User: How can a small helical binder grip a surface that mixes greasy side chains with charged ones, covering the former without stranding the latter? My target is an ATPase V1 complex subunit H C-terminal domain-containing protein from Pancrustacea, and the binder has 63 residues.

Target: MLSSLLPSNLIDVFSIIPILADILSDSVKEKVTRIILAVFRNLIEKPEEPAIAKEHCIAMVQSKVLKQLSILEQRKFDDEDIVEDVEFLNEKLQASVQDLSSFDEYATELKSGRLEWSPVHRSAPFWRENASRLNEKNYELLKILIHLLETSSDPLVLSVASFDIGEYVRHYPRGKQ

Starting binder: PETARDLPERALDIARRRLRELGKGDESSLIRRARRSARSPEERRRASIYLRIFLRRYGDFRR

Structure prediction before any mutation:
Amino acid sequence: MLSSLLPSNLIDVFSIIPILADILSDSVKEKVTRIILAVFRNLIEKPEEPAIAKEHCIAMVQSKVLKQLSILEQRKFDDEDIVEDVEFLNEKLQASVQDLSSFDEYATELKSGRLEWSPVHRSAPFWRENASRLNEKNYELLKILIHLLETSSDPLVLSVASFDIGEYVRHYPRGKQ
Amino acid sequence: PETARDLPERALDIARRRLRELGKGDESSLIRRARRSARSPEERRRASIYLRIFLRRYGDFRR
């Protein structure tokens, strides 16, 4: 028997989300479905800090909860709480998909080296929410911007990269005070 | 080597230097070159707007 340590006294919320998503993906009874959806809703509504609720939404998206919600929408349920919770979760998780898509698009553009004035560079919400992520993986994306600034002969690339550095500096250092 | 600058500030200095080189120290020349790189009238206008925002905040070209 494989020994598994179930550190329930040390389990964080991010360990529970994939487990519940897996259970939800099985053909489970309506009462189990209601309980899992209620737990997911609480994980979004109960945190006092919006950043924590957002991280929970991202974890749910990464666990393919949106796919399960679409399947549940095609079923008929007697319990109105299920219908309400599916609507709530769809709204919150779709917003999180948009945020993830925008950052992934930005990172992809930077790594391609072919910058242009796409909407993401000019978006104040993007920089407010994502500027600190340029520090991830030992400043991976910031170093790409610097590399482009040092090596590119394309006026467009230099212009966009310079603007991005300016927006990054405006949003990142302020957050550390 | 012991006075390593914060990476964000070094990036900003590099950006200033590269834009100064691109425009040869002249803001009008810089804007003109950036506009030439744009692929549409809309992108050309965007380049002008956002480059000027950067230069107003950080550029040596303020004039």

Reply: It has to match both shape and charge. Here the binder's first and third helices supply most contacts, on a largely helical site. The structures are models, so every binding effect is a prediction. Residues numbered above 100 belong to the target, and the rest to the binder.

User: Is L19V with R39K expected to increase affinity?

Reply: No; a large decrease is expected, with no reliable pose. In the starting design, Leu19 rests on target Leu158 and Ser162, while loop residue Arg39 forms a salt bridge with Glu116. Lysine keeps the charge, so valine's shorter reach is a plausible cause, though neither swap is isolated.

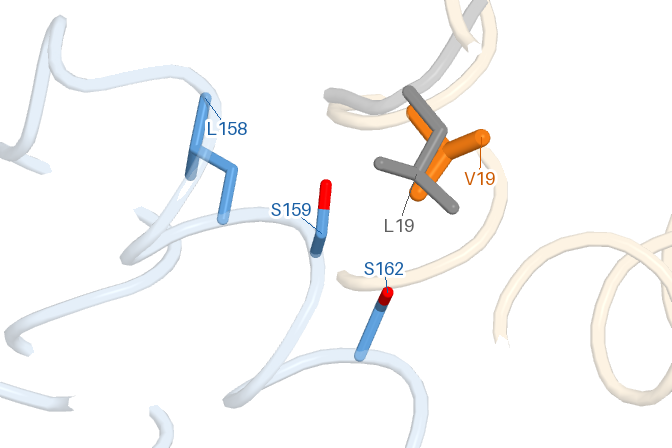
L19V near Leu158, Ser159 and Ser162, with the old side chain gray, the new one orange and target residues blue. Each close-up shows one of several predicted models, with close polar atoms joined by dashes; the text goes by what most predictions agree on, which may be fewer bonds.

User: Is A11G with L12Y tolerated without loss of affinity?

Reply: No, predicted affinity falls steeply, and the binder's placement becomes uncertain. In the first helix, Ala11 touches target Ile146 and Ile165, and Leu12 also meets Ile165. Glycine removes a methyl group, while tyrosine adds a ring that may not fit.

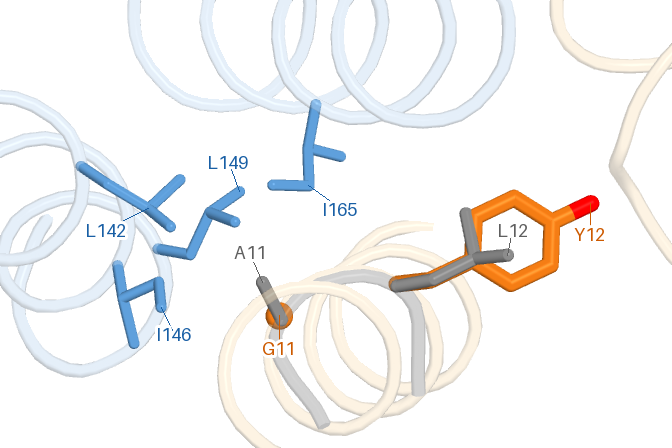
A11G and L12Y near Leu142, Ile146, Leu149 and Ile165.

User: Is the A11L, Y50F variant a stronger or weaker binder than the running best?

Reply: Neither; it is predicted to be about on par, and the starting design stays. Leu11 reaches further, adding target Leu142, Tyr168 and Val169, but Leu7 loses its contacts, so the gains may cancel. Phe50 keeps Tyr50's partners, Trp117, Arg122 and Phe163, suggesting the hydroxyl is dispensable.

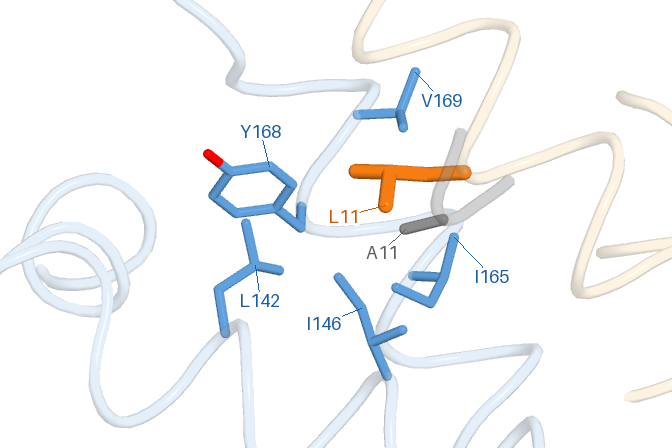
A11L among Leu142, Ile146, Ile165, Tyr168 and Val169.

User: Should R18E increase affinity?

Reply: No; a large drop is expected, with no dependable pose. Arg18, in the first helix, hydrogen-bonds to the backbone of target Leu149 and Ser152 and lies against Leu158. Glutamate cannot donate those bonds, and its negative charge probably suits backbone carbonyls poorly.

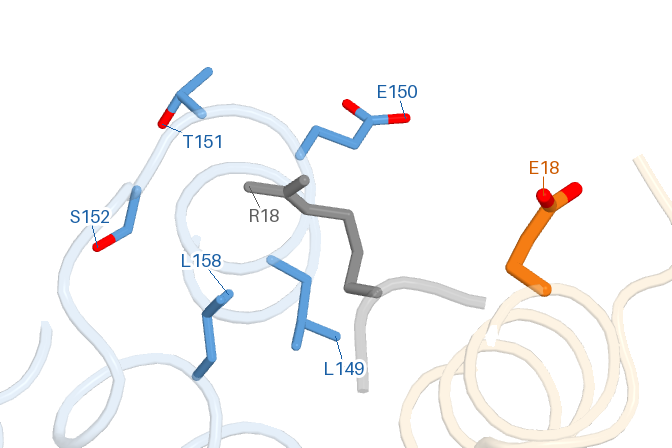
R18E overlaid on the earlier pose, near Leu149, Glu150, Ser152 and Leu158.

User: Does the binder tolerate L51H with Y58H?

Reply: No, much of the predicted affinity is lost. In the third helix, His51 keeps Leu51's contact with target Ser159 and adds a hydrogen bond. His58 still touches Gly166 and reaches Arg170, but lacks Tyr58's bond to the Gly166 backbone. Leu19 also leaves Leu158. The new bond apparently cannot offset these losses.

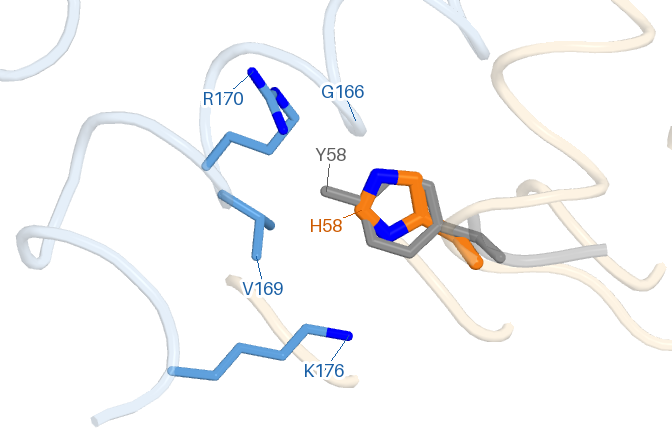
Y58H beside Gly166, Val169 and Arg170.

User: Is R33V stronger or weaker than the running best?

Reply: Stronger in the predictions, so it becomes the running best. Arg33, in the second helix, only grazes target Pro155, whereas valine sits against it. A compact nonpolar group probably suits proline's ring better than a long, charged chain.

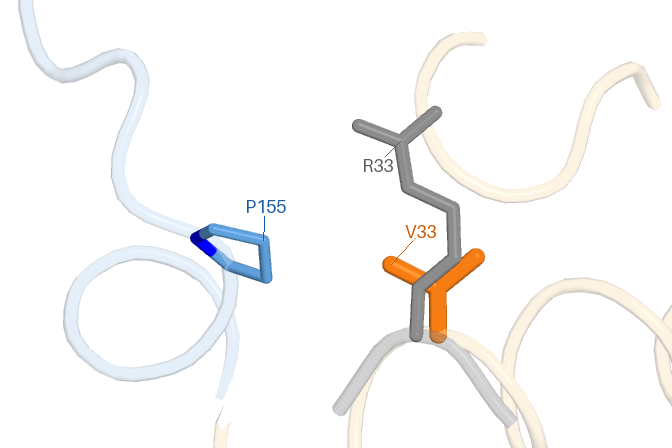
R33V next to Pro155.

User: Is I14Q with L19S expected to raise affinity?

Reply: No; a large decrease is expected, and the pose is unresolved. Ile14 lies against target Leu149 and Glu150, and Leu19 against Leu158 and Ser162. Making both polar probably strips the first helix of nonpolar cover for those target leucines.

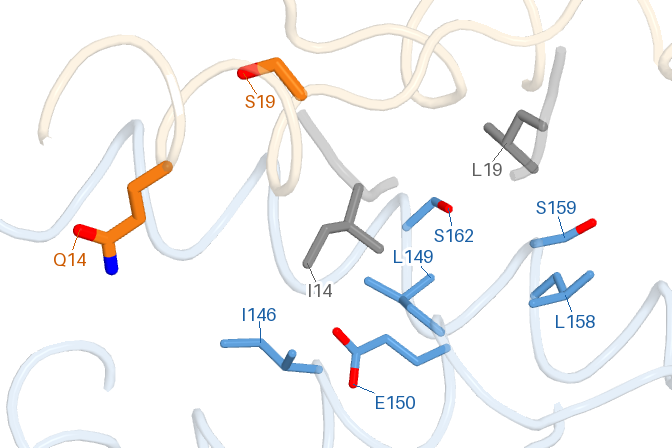
I14Q and L19S overlaid on the earlier pose, near Leu149, Glu150, Leu158 and Ser162.

User: Is I14V tolerated?

Reply: Yes, with predicted affinity about unchanged, though it is not carried forward. Valine lets go of target Glu150 but stays on Leu149, suggesting that the nonpolar contact matters more.

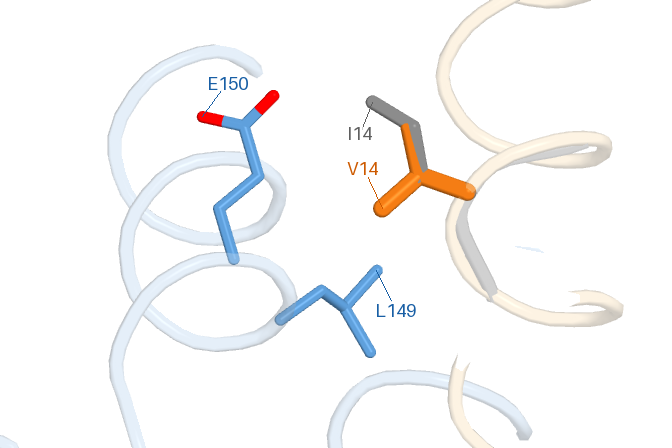
I14V by Leu149 and Glu150, with the old binder overlaid on the new pose.

User: How does A11G with R46A compare with the running best?

Reply: It is predicted to be stronger, and both swaps are kept. Arg46 hydrogen-bonds to the backbone of target Trp117 but sits near positive Arg122. Alanine gives up the bond and touches both residues, plausibly relieving repulsion. Gly11 only brushes the target, while Leu12 gains Val169 and Arg18 gains a bond to the Glu150 backbone. Credit cannot be divided, but tyrosine now looks the likelier problem in the A11G, L12Y variant.

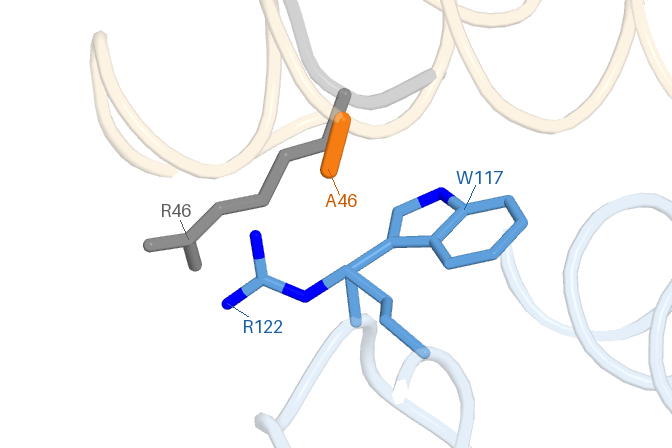
R46A beside Trp117 and Arg122.

User: Would L12I with E43R be expected to increase affinity?

Reply: No; a decrease is expected. Ile12 keeps target Val169 and adds Ile165. Arg43 escapes Glu43's like-charge encounter with Glu116 and bonds to the Trp117 backbone, but brings positive charge near Arg122. That repulsion may contribute, as may Leu7 leaving Tyr139 and Ser37 leaving Pro155.

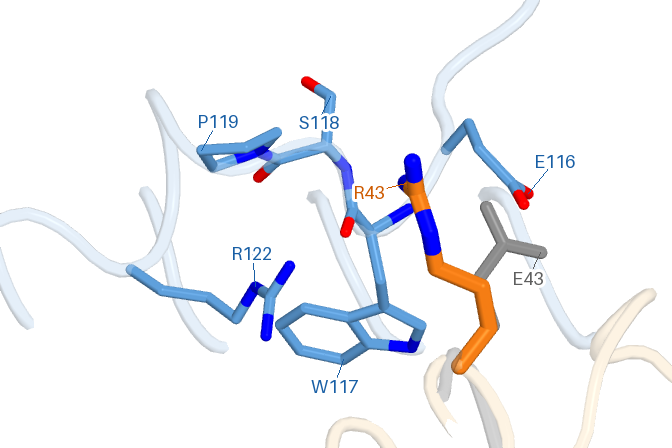
E43R near Glu116, Trp117 and Arg122.

User: Can the binder take L12N with E42D without losing affinity?

Reply: No, the predicted loss is large, and no trustworthy pose emerges. Glu42 has no steady target contact in the running best, so suspicion falls on Asn12, a polar amide replacing the leucine against target Val169.

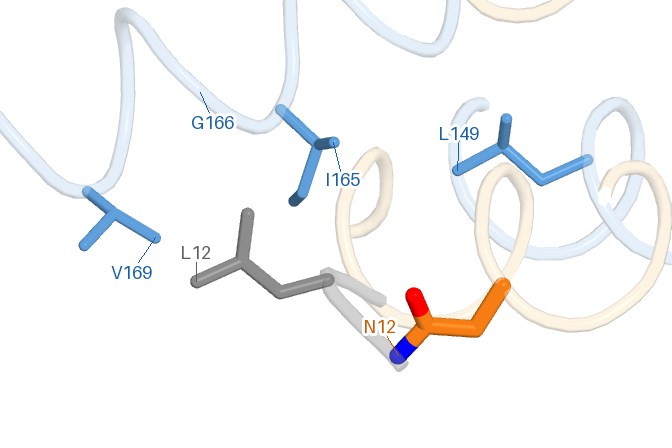
L12N overlaid on the earlier pose, near Leu149, Ile165 and Val169.

User: Is the P8G, A47T variant stronger or weaker than the running best?

Reply: Stronger, by prediction, and both swaps carry forward. Ala47 simply touches target Trp117, whereas threonine hydrogen-bonds to it. Gly8 largely gives up Pro8's contact with Tyr168, but Ala4 gains a backbone hydrogen bond to Tyr139, perhaps because the first helix can resettle. Either swap could account for the gain.

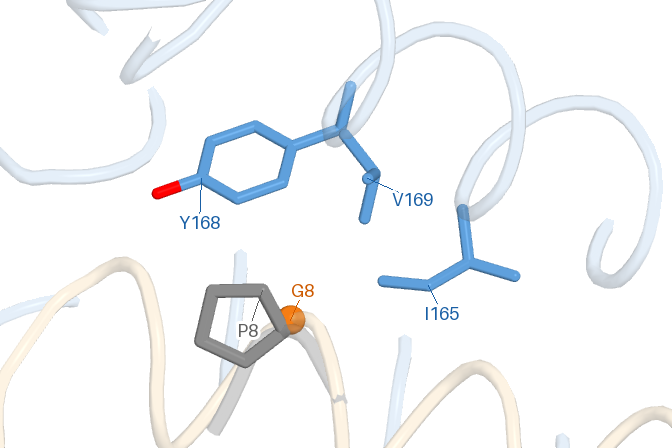
P8G near Ile165, Tyr168 and Val169.

User: Is L22T with R57L expected to improve affinity?

Reply: No; a steep decrease is expected, with no convincing pose. Leu22 covers target Pro155, and Arg57 forms a salt bridge with Glu167, despite nearby Arg170. Threonine offers less nonpolar surface and leucine cannot pair with a charge, so both may hurt.

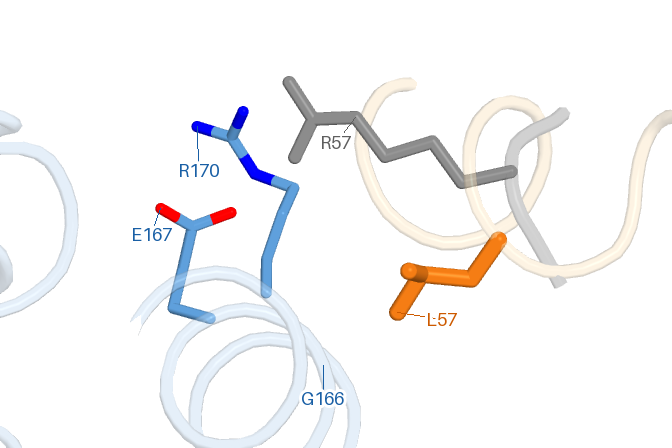
R57L overlaid on the earlier pose, near Gly166, Glu167 and Arg170.

User: Is L12P with L51S tolerated?

Reply: No, predicted affinity drops sharply, and the model cannot place the binder reliably. The original leucines meet target Val169 and Ser159, respectively. Proline likely distorts the first helix, and serine offers much less surface from the third.

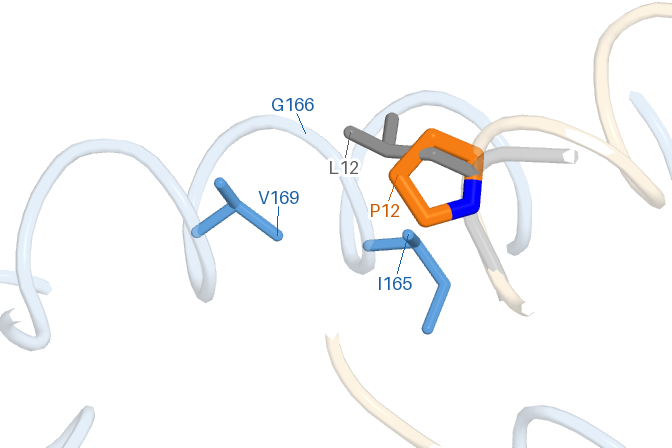
L12P near Ile165, Gly166 and Val169.

User: Where does V33E with F54S stand against the running best?

Reply: Far weaker, as modeled. Phe54 spreads across target Ser162, Phe163 and Gly166, while serine scarcely reaches that surface. Glu33 still touches Pro155, though with a charged side chain. Losing the ring is probably the greater cost.

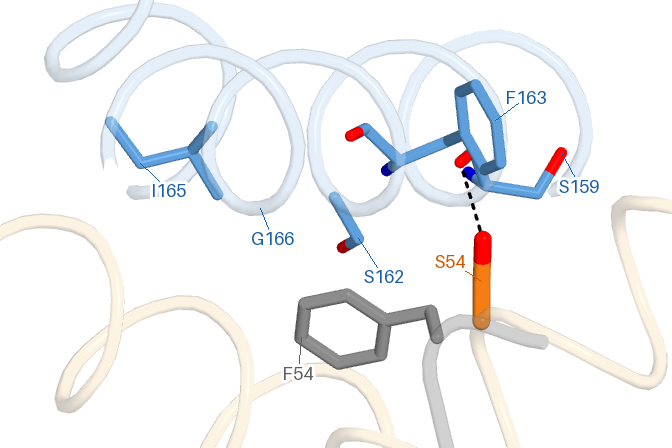
F54S near Ser159, Ser162, Phe163 and Gly166.

User: Should L19G with Y58D increase affinity?

Reply: No; a large decrease is expected, and the pose is uncertain. Glycine removes the side chain resting on target Ser162. Aspartate is too short to copy Tyr58's bond to the Gly166 backbone, and adds negative charge near Glu167. Either could be responsible.

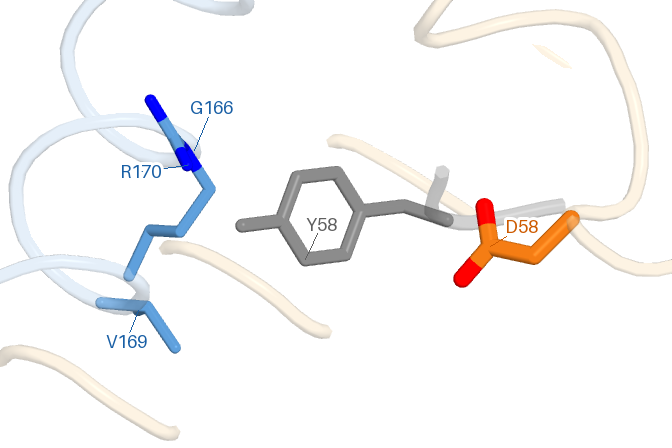
Y58D overlaid on the earlier pose, near Gly166, Val169 and Arg170.

User: Is affinity preserved with T3I and A34L?

Reply: No, some predicted affinity is lost. Ile3, near the binder's N-terminus, firms up a faint contact with target Tyr139, and Leu34 does likewise with Pro155. However, Ala4 loses its bond to Tyr139, Leu19 leaves Ser162, and Ser37 leaves Leu156. The added bulk may nudge the binder out of position.

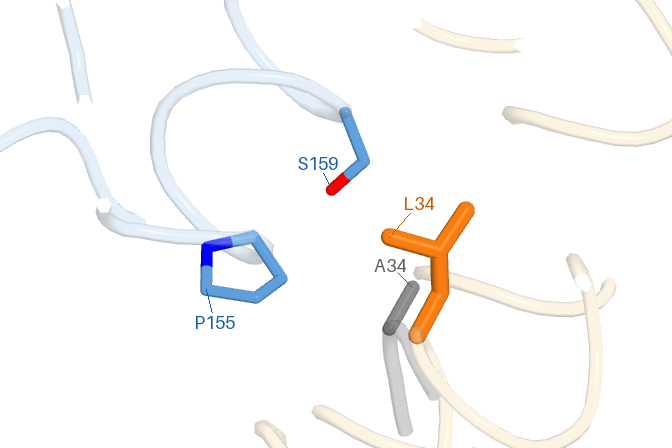
A34L beside Pro155 and Ser159.

User: Is R18W stronger or weaker than the running best?

Reply: It is predicted to be far weaker. Tryptophan touches target Leu158 and Ser159 but forfeits Arg18's bonds to the backbone of Leu149, Glu150 and Ser152, and Leu19 slips off Ser162. Together with R18E, this suggests that the site needs arginine's hydrogen-bond donors.

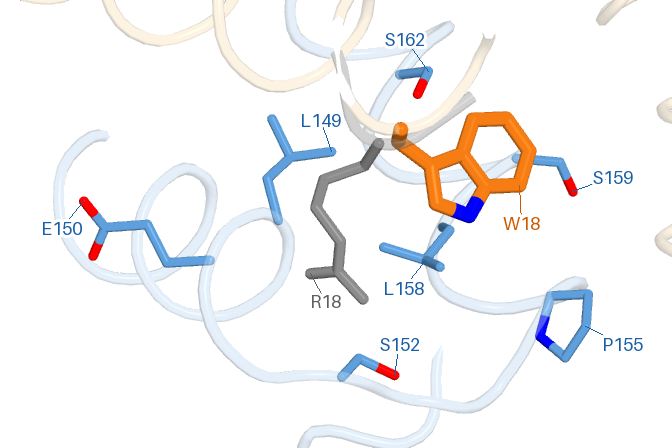
R18W near Leu149, Glu150, Ser152, Leu158 and Ser159.

User: Which design comes out best overall?

Reply: The one carrying P8G, A11G, R33V, R46A and A47T. It is predicted to bind far better than the start, with a confidently modeled interface.

Final binder: PETARDLGERGLDIARRRLRELGKGDESSLIRVARRSARSPEERRATSIYLRIFLRRYGDFRR

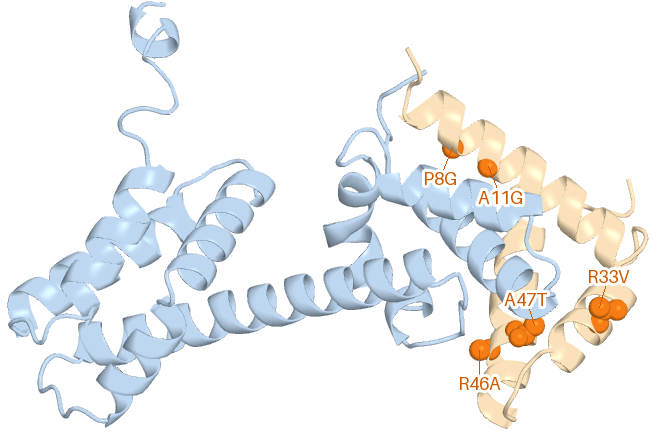
The whole final complex, with the target pale blue, the binder pale orange and side chains that differ from the start as orange spheres.

User: What does this target want from a binder?

Reply: In the first helix, the predictions favor Arg18 bonding to the target backbone around Leu149 to Ser152, flanked by nonpolar residues: leucine at 12, 19 and 22, and isoleucine or valine at 14. Glycine is accepted at 8 and 11. In the second helix, they favor valine at 33 against Pro155.

In the third, they favor aromatic rings at 50 and 54 by target Phe163, Leu51 on Ser159, Tyr58 bonding to Gly166, and Arg57 paired with Glu167. Near Trp117, they favor a small residue at 46 and a hydrogen-bonding threonine at 47.

Because most swaps come in pairs, these preferences are largely inferences; those at 14, 18 and 33 have single-swap support. The predictions argue against replacing Arg18, shrinking Leu19 or Phe54, making the nonpolar core polar, putting positive charge beside target Arg122, and adding bulk that displaces existing contacts.